Target, a bacterial type I DNA specificity S subunit: MEQLLTGKKRLPGFSEEWKILPFKKIAQLTKGSQLNRLDCVSNGIFPVINGGITPSGYTNEANRAAGTITISEGGNSCGYVDYQREKFWCGGHCYSVERPTLFIDFLYQTLKFLQPKIMRLRVGSGLPNIQKKALETLPLYHPIATNEQKAIAAVLTTADEEIAAIESDLSRLRQEKKALMQQLLTGKRRVKVD

Starting design, an 84-residue minibinder: MDKSEKFTKALLKVLRMFRKFFREELKRNPPDDEEEEKEFLKDYAKDLSEFIDQFLEKVQNGGFKNYEEALELADRLIKERLRR

The site follows a helical stretch of the target, where nonpolar V155, I163, I166 and L170 lie among charged E162, E167, D169 and R174. It also includes the target's N-terminal region, from M1 to F14. The binder covers this surface with helices 1 and 2 and the loop between them. All structures and binding effects here are a prediction model's plausible estimates, not measurements.

## Candidate 1

L26M/L41I is predicted to bind worse than the starting design, which remains the current lead. In helix 1, M26 adds target L173 to its contact with L170. In helix 2, I41 leaves target I163 and I166 for L170, and binder F40 also loses I166. Poorer coverage of these isoleucines may explain the decline.

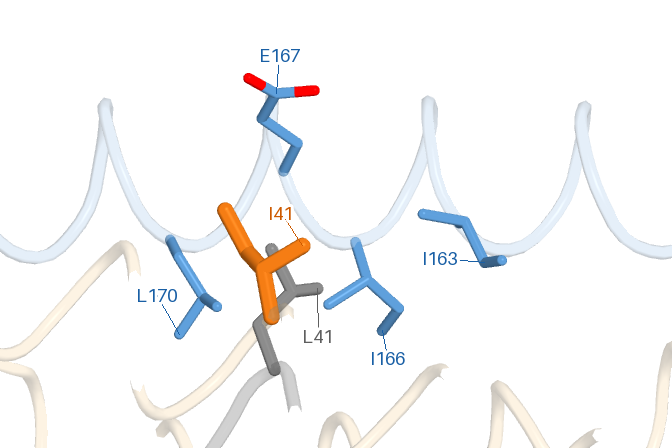
L41I is shown with the old side chain in gray, the new one in orange, and target I163, I166, E167 and L170 in blue. Dashes in these pictures mark polar contacts in a single prediction; the text follows the consensus of the predictions, so the two can differ.

## Candidate 2

S4W/R16S/F40Q leaves predicted binding about the same and is not kept. W4 trades target G13 for A151, Q40 shifts from target I166 to L170, and the short S16 gives up target T158 and E162. The original arginine's contacts seem dispensable in this combination.

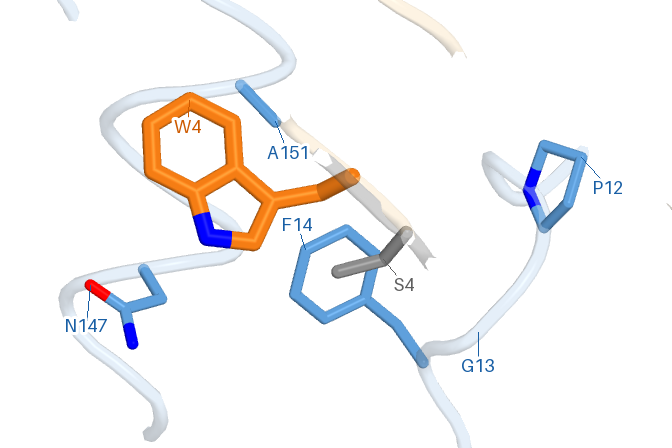
S4W is shown with target P12, G13, F14, N147 and A151.

## Candidate 3

S4G/L12V is favored by the calculation and becomes the current lead. Both mutations shrink helix 1 residues. G4 only grazes the target loop where serine met G13 and F14, while V12 retains leucine's contacts with target A154, V155 and T158. These contacts do not explain the gain.

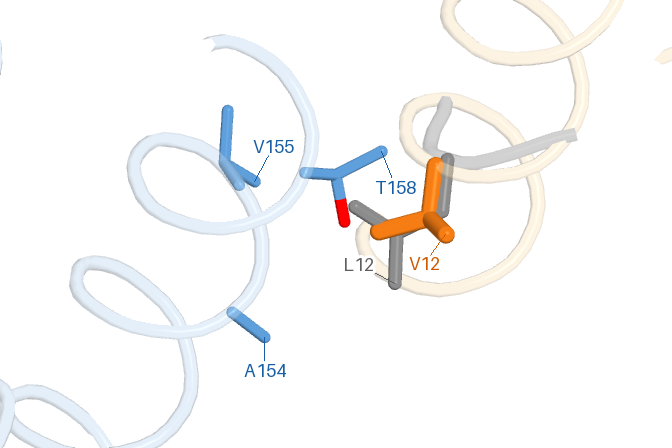
L12V is shown with target A154, V155 and T158.

## Candidate 4

L26M/Y44V/I52M is predicted to be harmless but no help, so the lead stands. In helix 2, the small V44 keeps target I166 but loses tyrosine's reach to E162 and I163. M26 adds target D169, and M52 meets target M1 and V155 as isoleucine did. A ring at position 44 appears nonessential here.

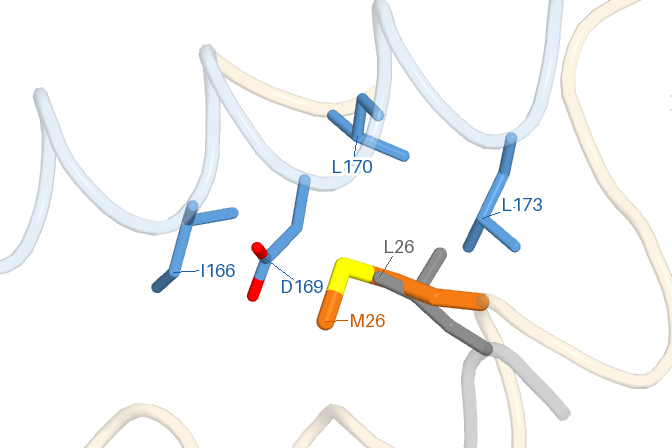
L26M is shown with target I166, D169, L170 and L173.

## Candidate 5

L15Y/L56F/V59T is far less likely to bind, by the model, and is dropped. Where leucine touched target T158, Y15 spreads over V155, T158, A159 and E162 and hydrogen-bonds to the V155 backbone. However, binder T8, V12 and R16 each lose contact with part of the site, suggesting that the ring crowds helix 1. In helix 2, F56 loses target K9 and T59 only brushes P12, so these mutations may share the blame.

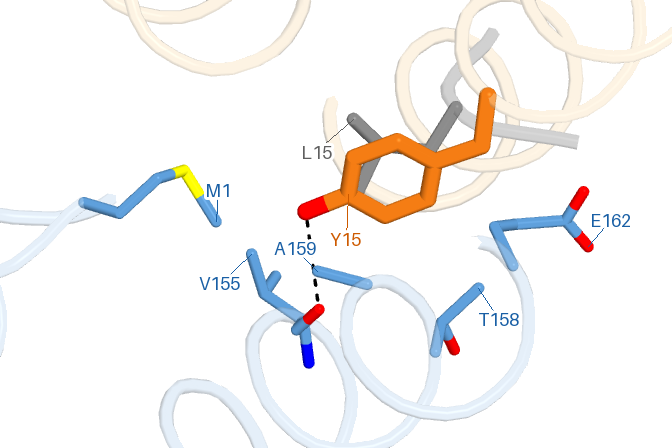
L15Y is shown with target M1, V155, T158, A159 and E162.

## Candidate 6

The calculation is indifferent to F40Y/I52V/D53V, and the lead is unchanged. Along helix 2, Y40 keeps target L170 but loses I166, and the shorter V52 keeps target M1 but loses V155. Position 53 hardly reaches the target as either aspartate or valine, which may be why its charge seems expendable.

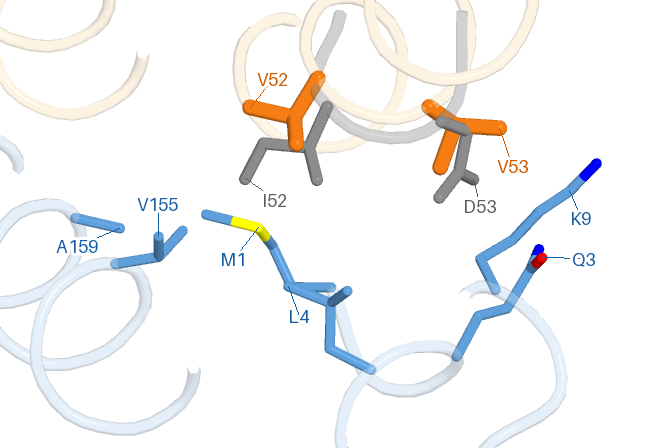
I52V/D53V is shown with target M1, Q3, K9 and V155.

## Candidate 7

L15M/E37Q/L56I is predicted to boost binding and becomes the current lead. M15 extends from target T158 to V155 and A159, plausibly because a flexible chain fits this surface without a ring's bulk. Q37 replaces a salt bridge to target R174 with hydrogen bonds to S171 and R174. I56 keeps target L11 and exchanges L4 and K9 for P12. No single mutation can be credited.

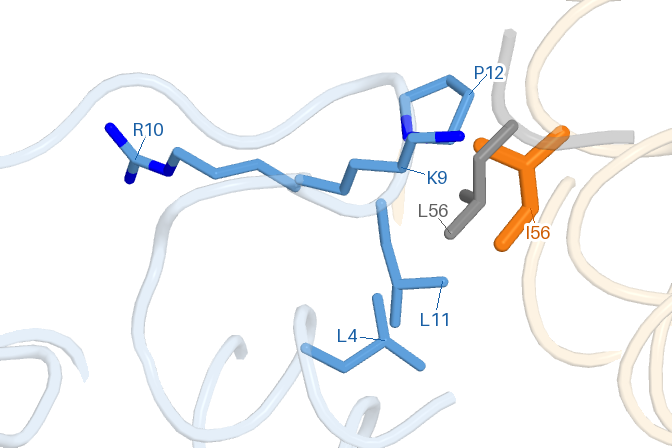
L56I is shown with target L4, K9, R10, L11 and P12.

## Candidate 8

K3R/K20E/R83S is predicted to bind about as well as the lead and is not adopted. R3 gains a contact with target G13. Positions 20 in helix 1 and 83 in helix 3 have no lasting target contact before or after, consistent with their tolerance of altered charge.

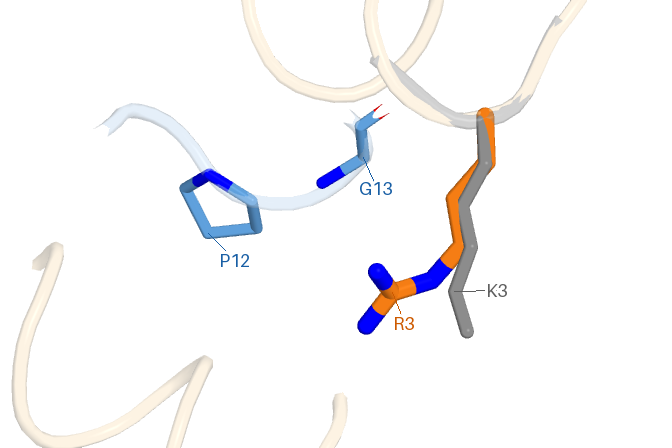
K3R is shown with target P12 and G13.

## Candidate 9

G62A/F64A is neutral in the calculation, leaving the lead in place. Neither binder loop position engages the target, with the original residues or with alanine.

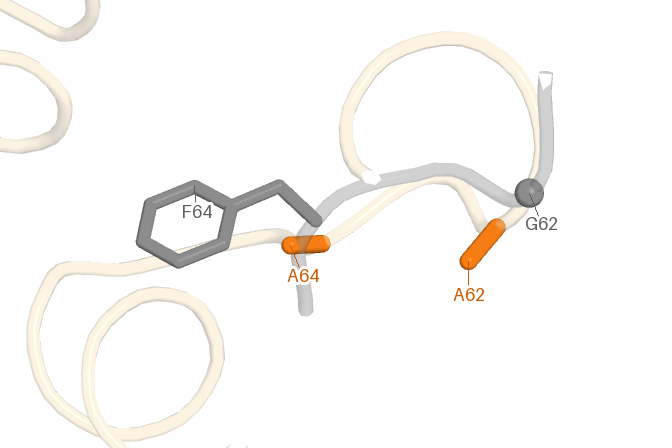
G62A/F64A is shown, with no target residue close enough to draw.

## Candidate 10

With R23K/Y44F, predicted binding hardly moves, and the lead stays. K23 loses arginine's salt bridge to target D169. F44, lacking the tyrosine hydroxyl, keeps target I163 and I166 and adds E162. The effects may both be small, or they may cancel.

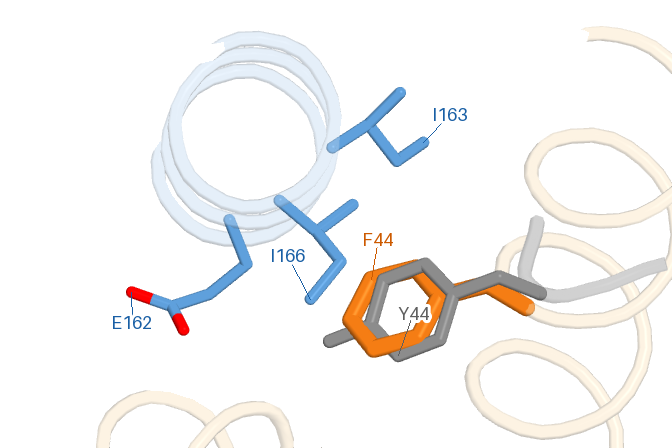
Y44F is shown with target E162, I163 and I166.

## Candidate 11

R19Y/L26K/Y44F is predicted to bind better and takes over as the current lead. In helix 1, Y19 gives up arginine's salt bridge to target E162, but lies across E162, A165 and I166 and hydrogen-bonds to D169. A ring with a polar tip plausibly suits this partly nonpolar, partly acidic patch. F44 again adds target E162, while K26 keeps target L170 and loses L173. Y44F brought no gain alongside R23K, so the benefit may depend on the other mutations or on the combination.

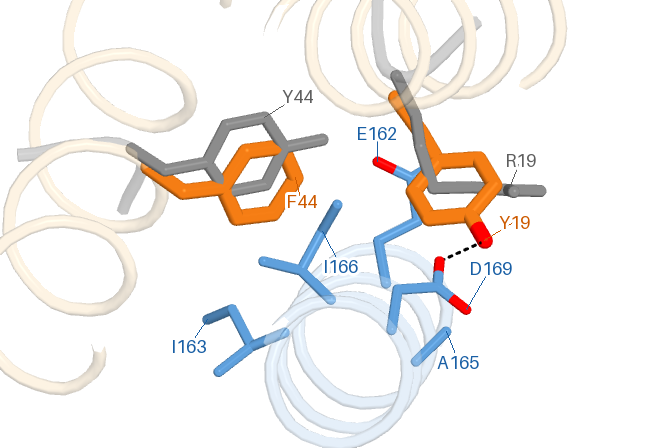
R19Y/Y44F is shown with target E162, I163, A165, I166 and D169.

## Candidate 12

Y19M/Q37Y is strongly disfavored by the calculation and is discarded. M19 retains only target E162, losing A165, I166 and the hydrogen bond to D169. Y37 stays against target L170 but loses S171 and the hydrogen bond to R174. Lost polar pairing and packing on both binder helices probably contribute, though their shares cannot be separated.

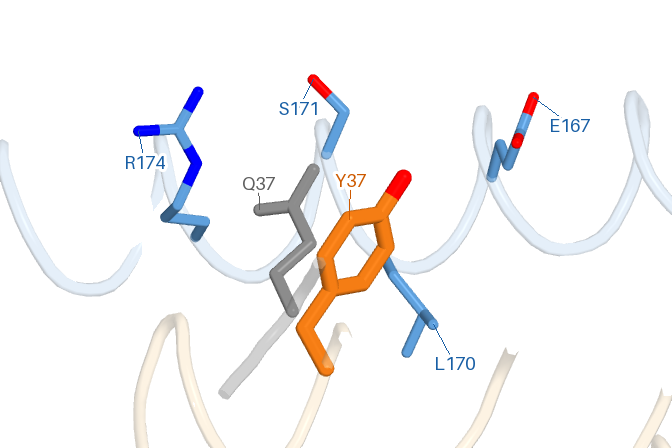
Q37Y is shown with target E167, L170, S171 and R174.

## Candidate 13

By the model, K3R/M15Q/K26I is about as likely to bind as the lead, which is retained. Q15 keeps methionine's contacts with target V155 and T158 and loses A159, perhaps compensating with a hydrogen bond to the V155 backbone. R3 again reaches target G13, and I26 adds target L173.

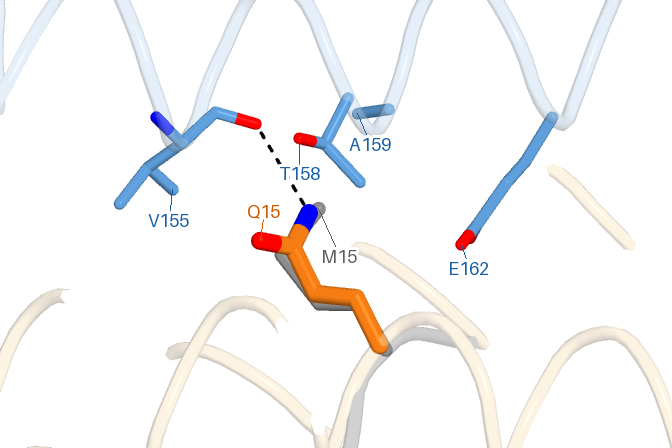
M15Q is shown with target V155, T158, A159 and E162.

## Candidate 14

M15Q/E57D makes little predicted difference and is not carried forward. Q15 repeats its backbone hydrogen bond to target V155, supporting the idea that a flexible polar chain can stand in for methionine. In helix 2, D57 forms a salt bridge to target K9 that glutamate lacked in the lead, with no evident net benefit.

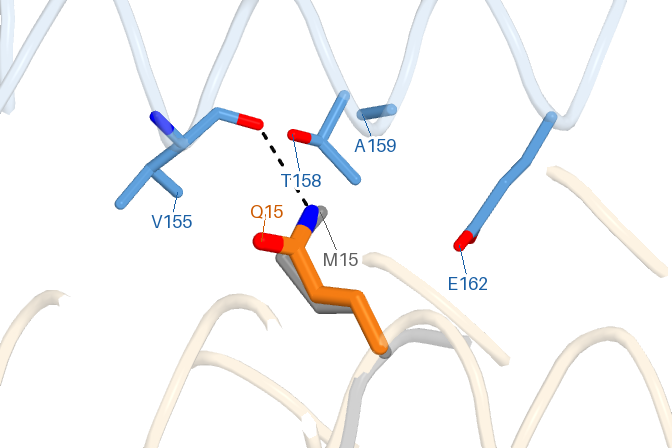
M15Q is shown beside target V155, T158, A159 and E162.

## Candidate 15

D2V/L41R/F44I is predicted to diminish binding sharply and is rejected. R41 keeps target I163 and E167 and forms a salt bridge with the latter, but brings charge beside a nonpolar patch. I44 loses target E162 and I163, binder Y19 loses its hydrogen bond to target D169, and position 2 stays peripheral. Because V44 lost the same contacts without a net penalty in candidate 4, R41 or the combination is a likelier cause than removal of the ring alone.

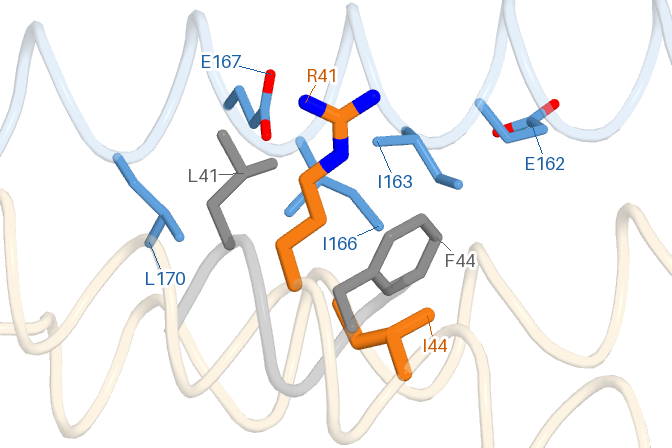
L41R/F44I is shown with target E162, I163, I166, E167 and L170.

## Candidate 16

K26I/K27E is predicted to be neither helpful nor harmful, so the lead holds. At the end of helix 1, I26 adds target L173 to L170. Position 27 touches target L173 as either lysine or glutamate, suggesting that the sign of its charge matters little.

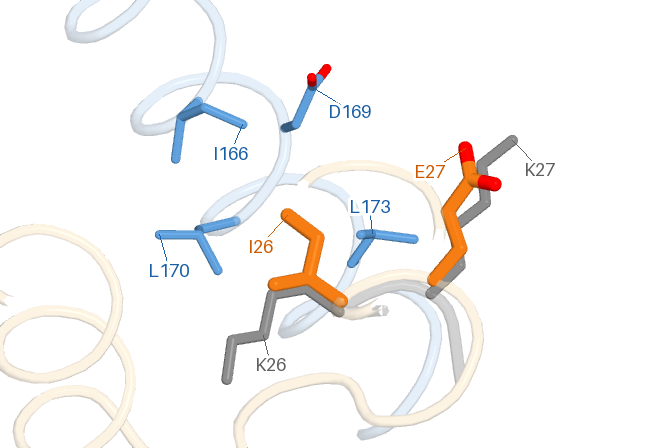
K26I/K27E is shown with target I166, D169, L170 and L173.

## Final design

The best design overall is candidate 11: MDKGEKFTKALVKVMRMFYKFFREEKKRNPPDDEEEQKEFLKDFAKDLSEFIDQFIEKVQNGGFKNYEEALELADRLIKERLRR

It carries S4G/L12V/L15M/R19Y/L26K/E37Q/Y44F/L56I, accumulated from candidates 3, 7 and 11. It is predicted to bind far better than the starting design, and its interface is modelled with confidence.

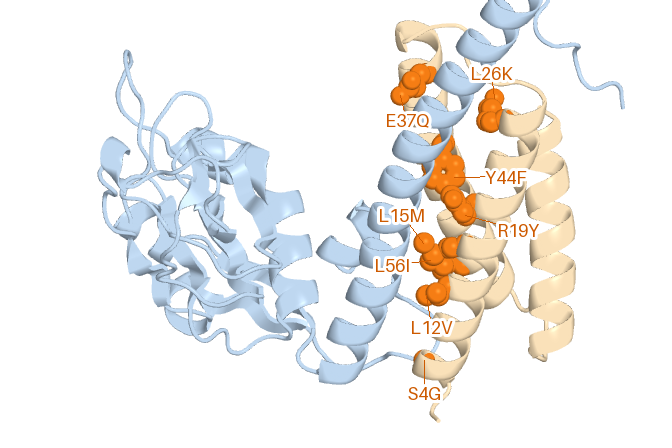
The final complex is shown with the target in pale blue, the binder in pale orange, and side chains that differ from the start as orange spheres.

## What the predictions favor

Because mutations came in groups, preferences at single positions are inferences. The predictions favor a nonpolar core over target I163 and I166, formed by binder L41 and F44 together with Y19, which also hydrogen-bonds to target D169. They favor a flexible, unbranched methionine or glutamine at binder position 15, against target V155 and T158. At one end of the site, binder Q37 supplies a polar partner for target R174. At the other, aliphatic I56 and V59 cover the target loop around P12. Small residues at binder positions 4 and 12 are favored as a pair, while positions 26, 40 and 52 tolerate some variety.

The predictions disfavor combinations that put aromatic rings at binder positions 15, 37 or 56, replace L41 with isoleucine or arginine, or exchange Y19 for methionine. Added salt bridges are no dependable route to better predicted binding, and are best not gained at the expense of the packing around target I163 and I166.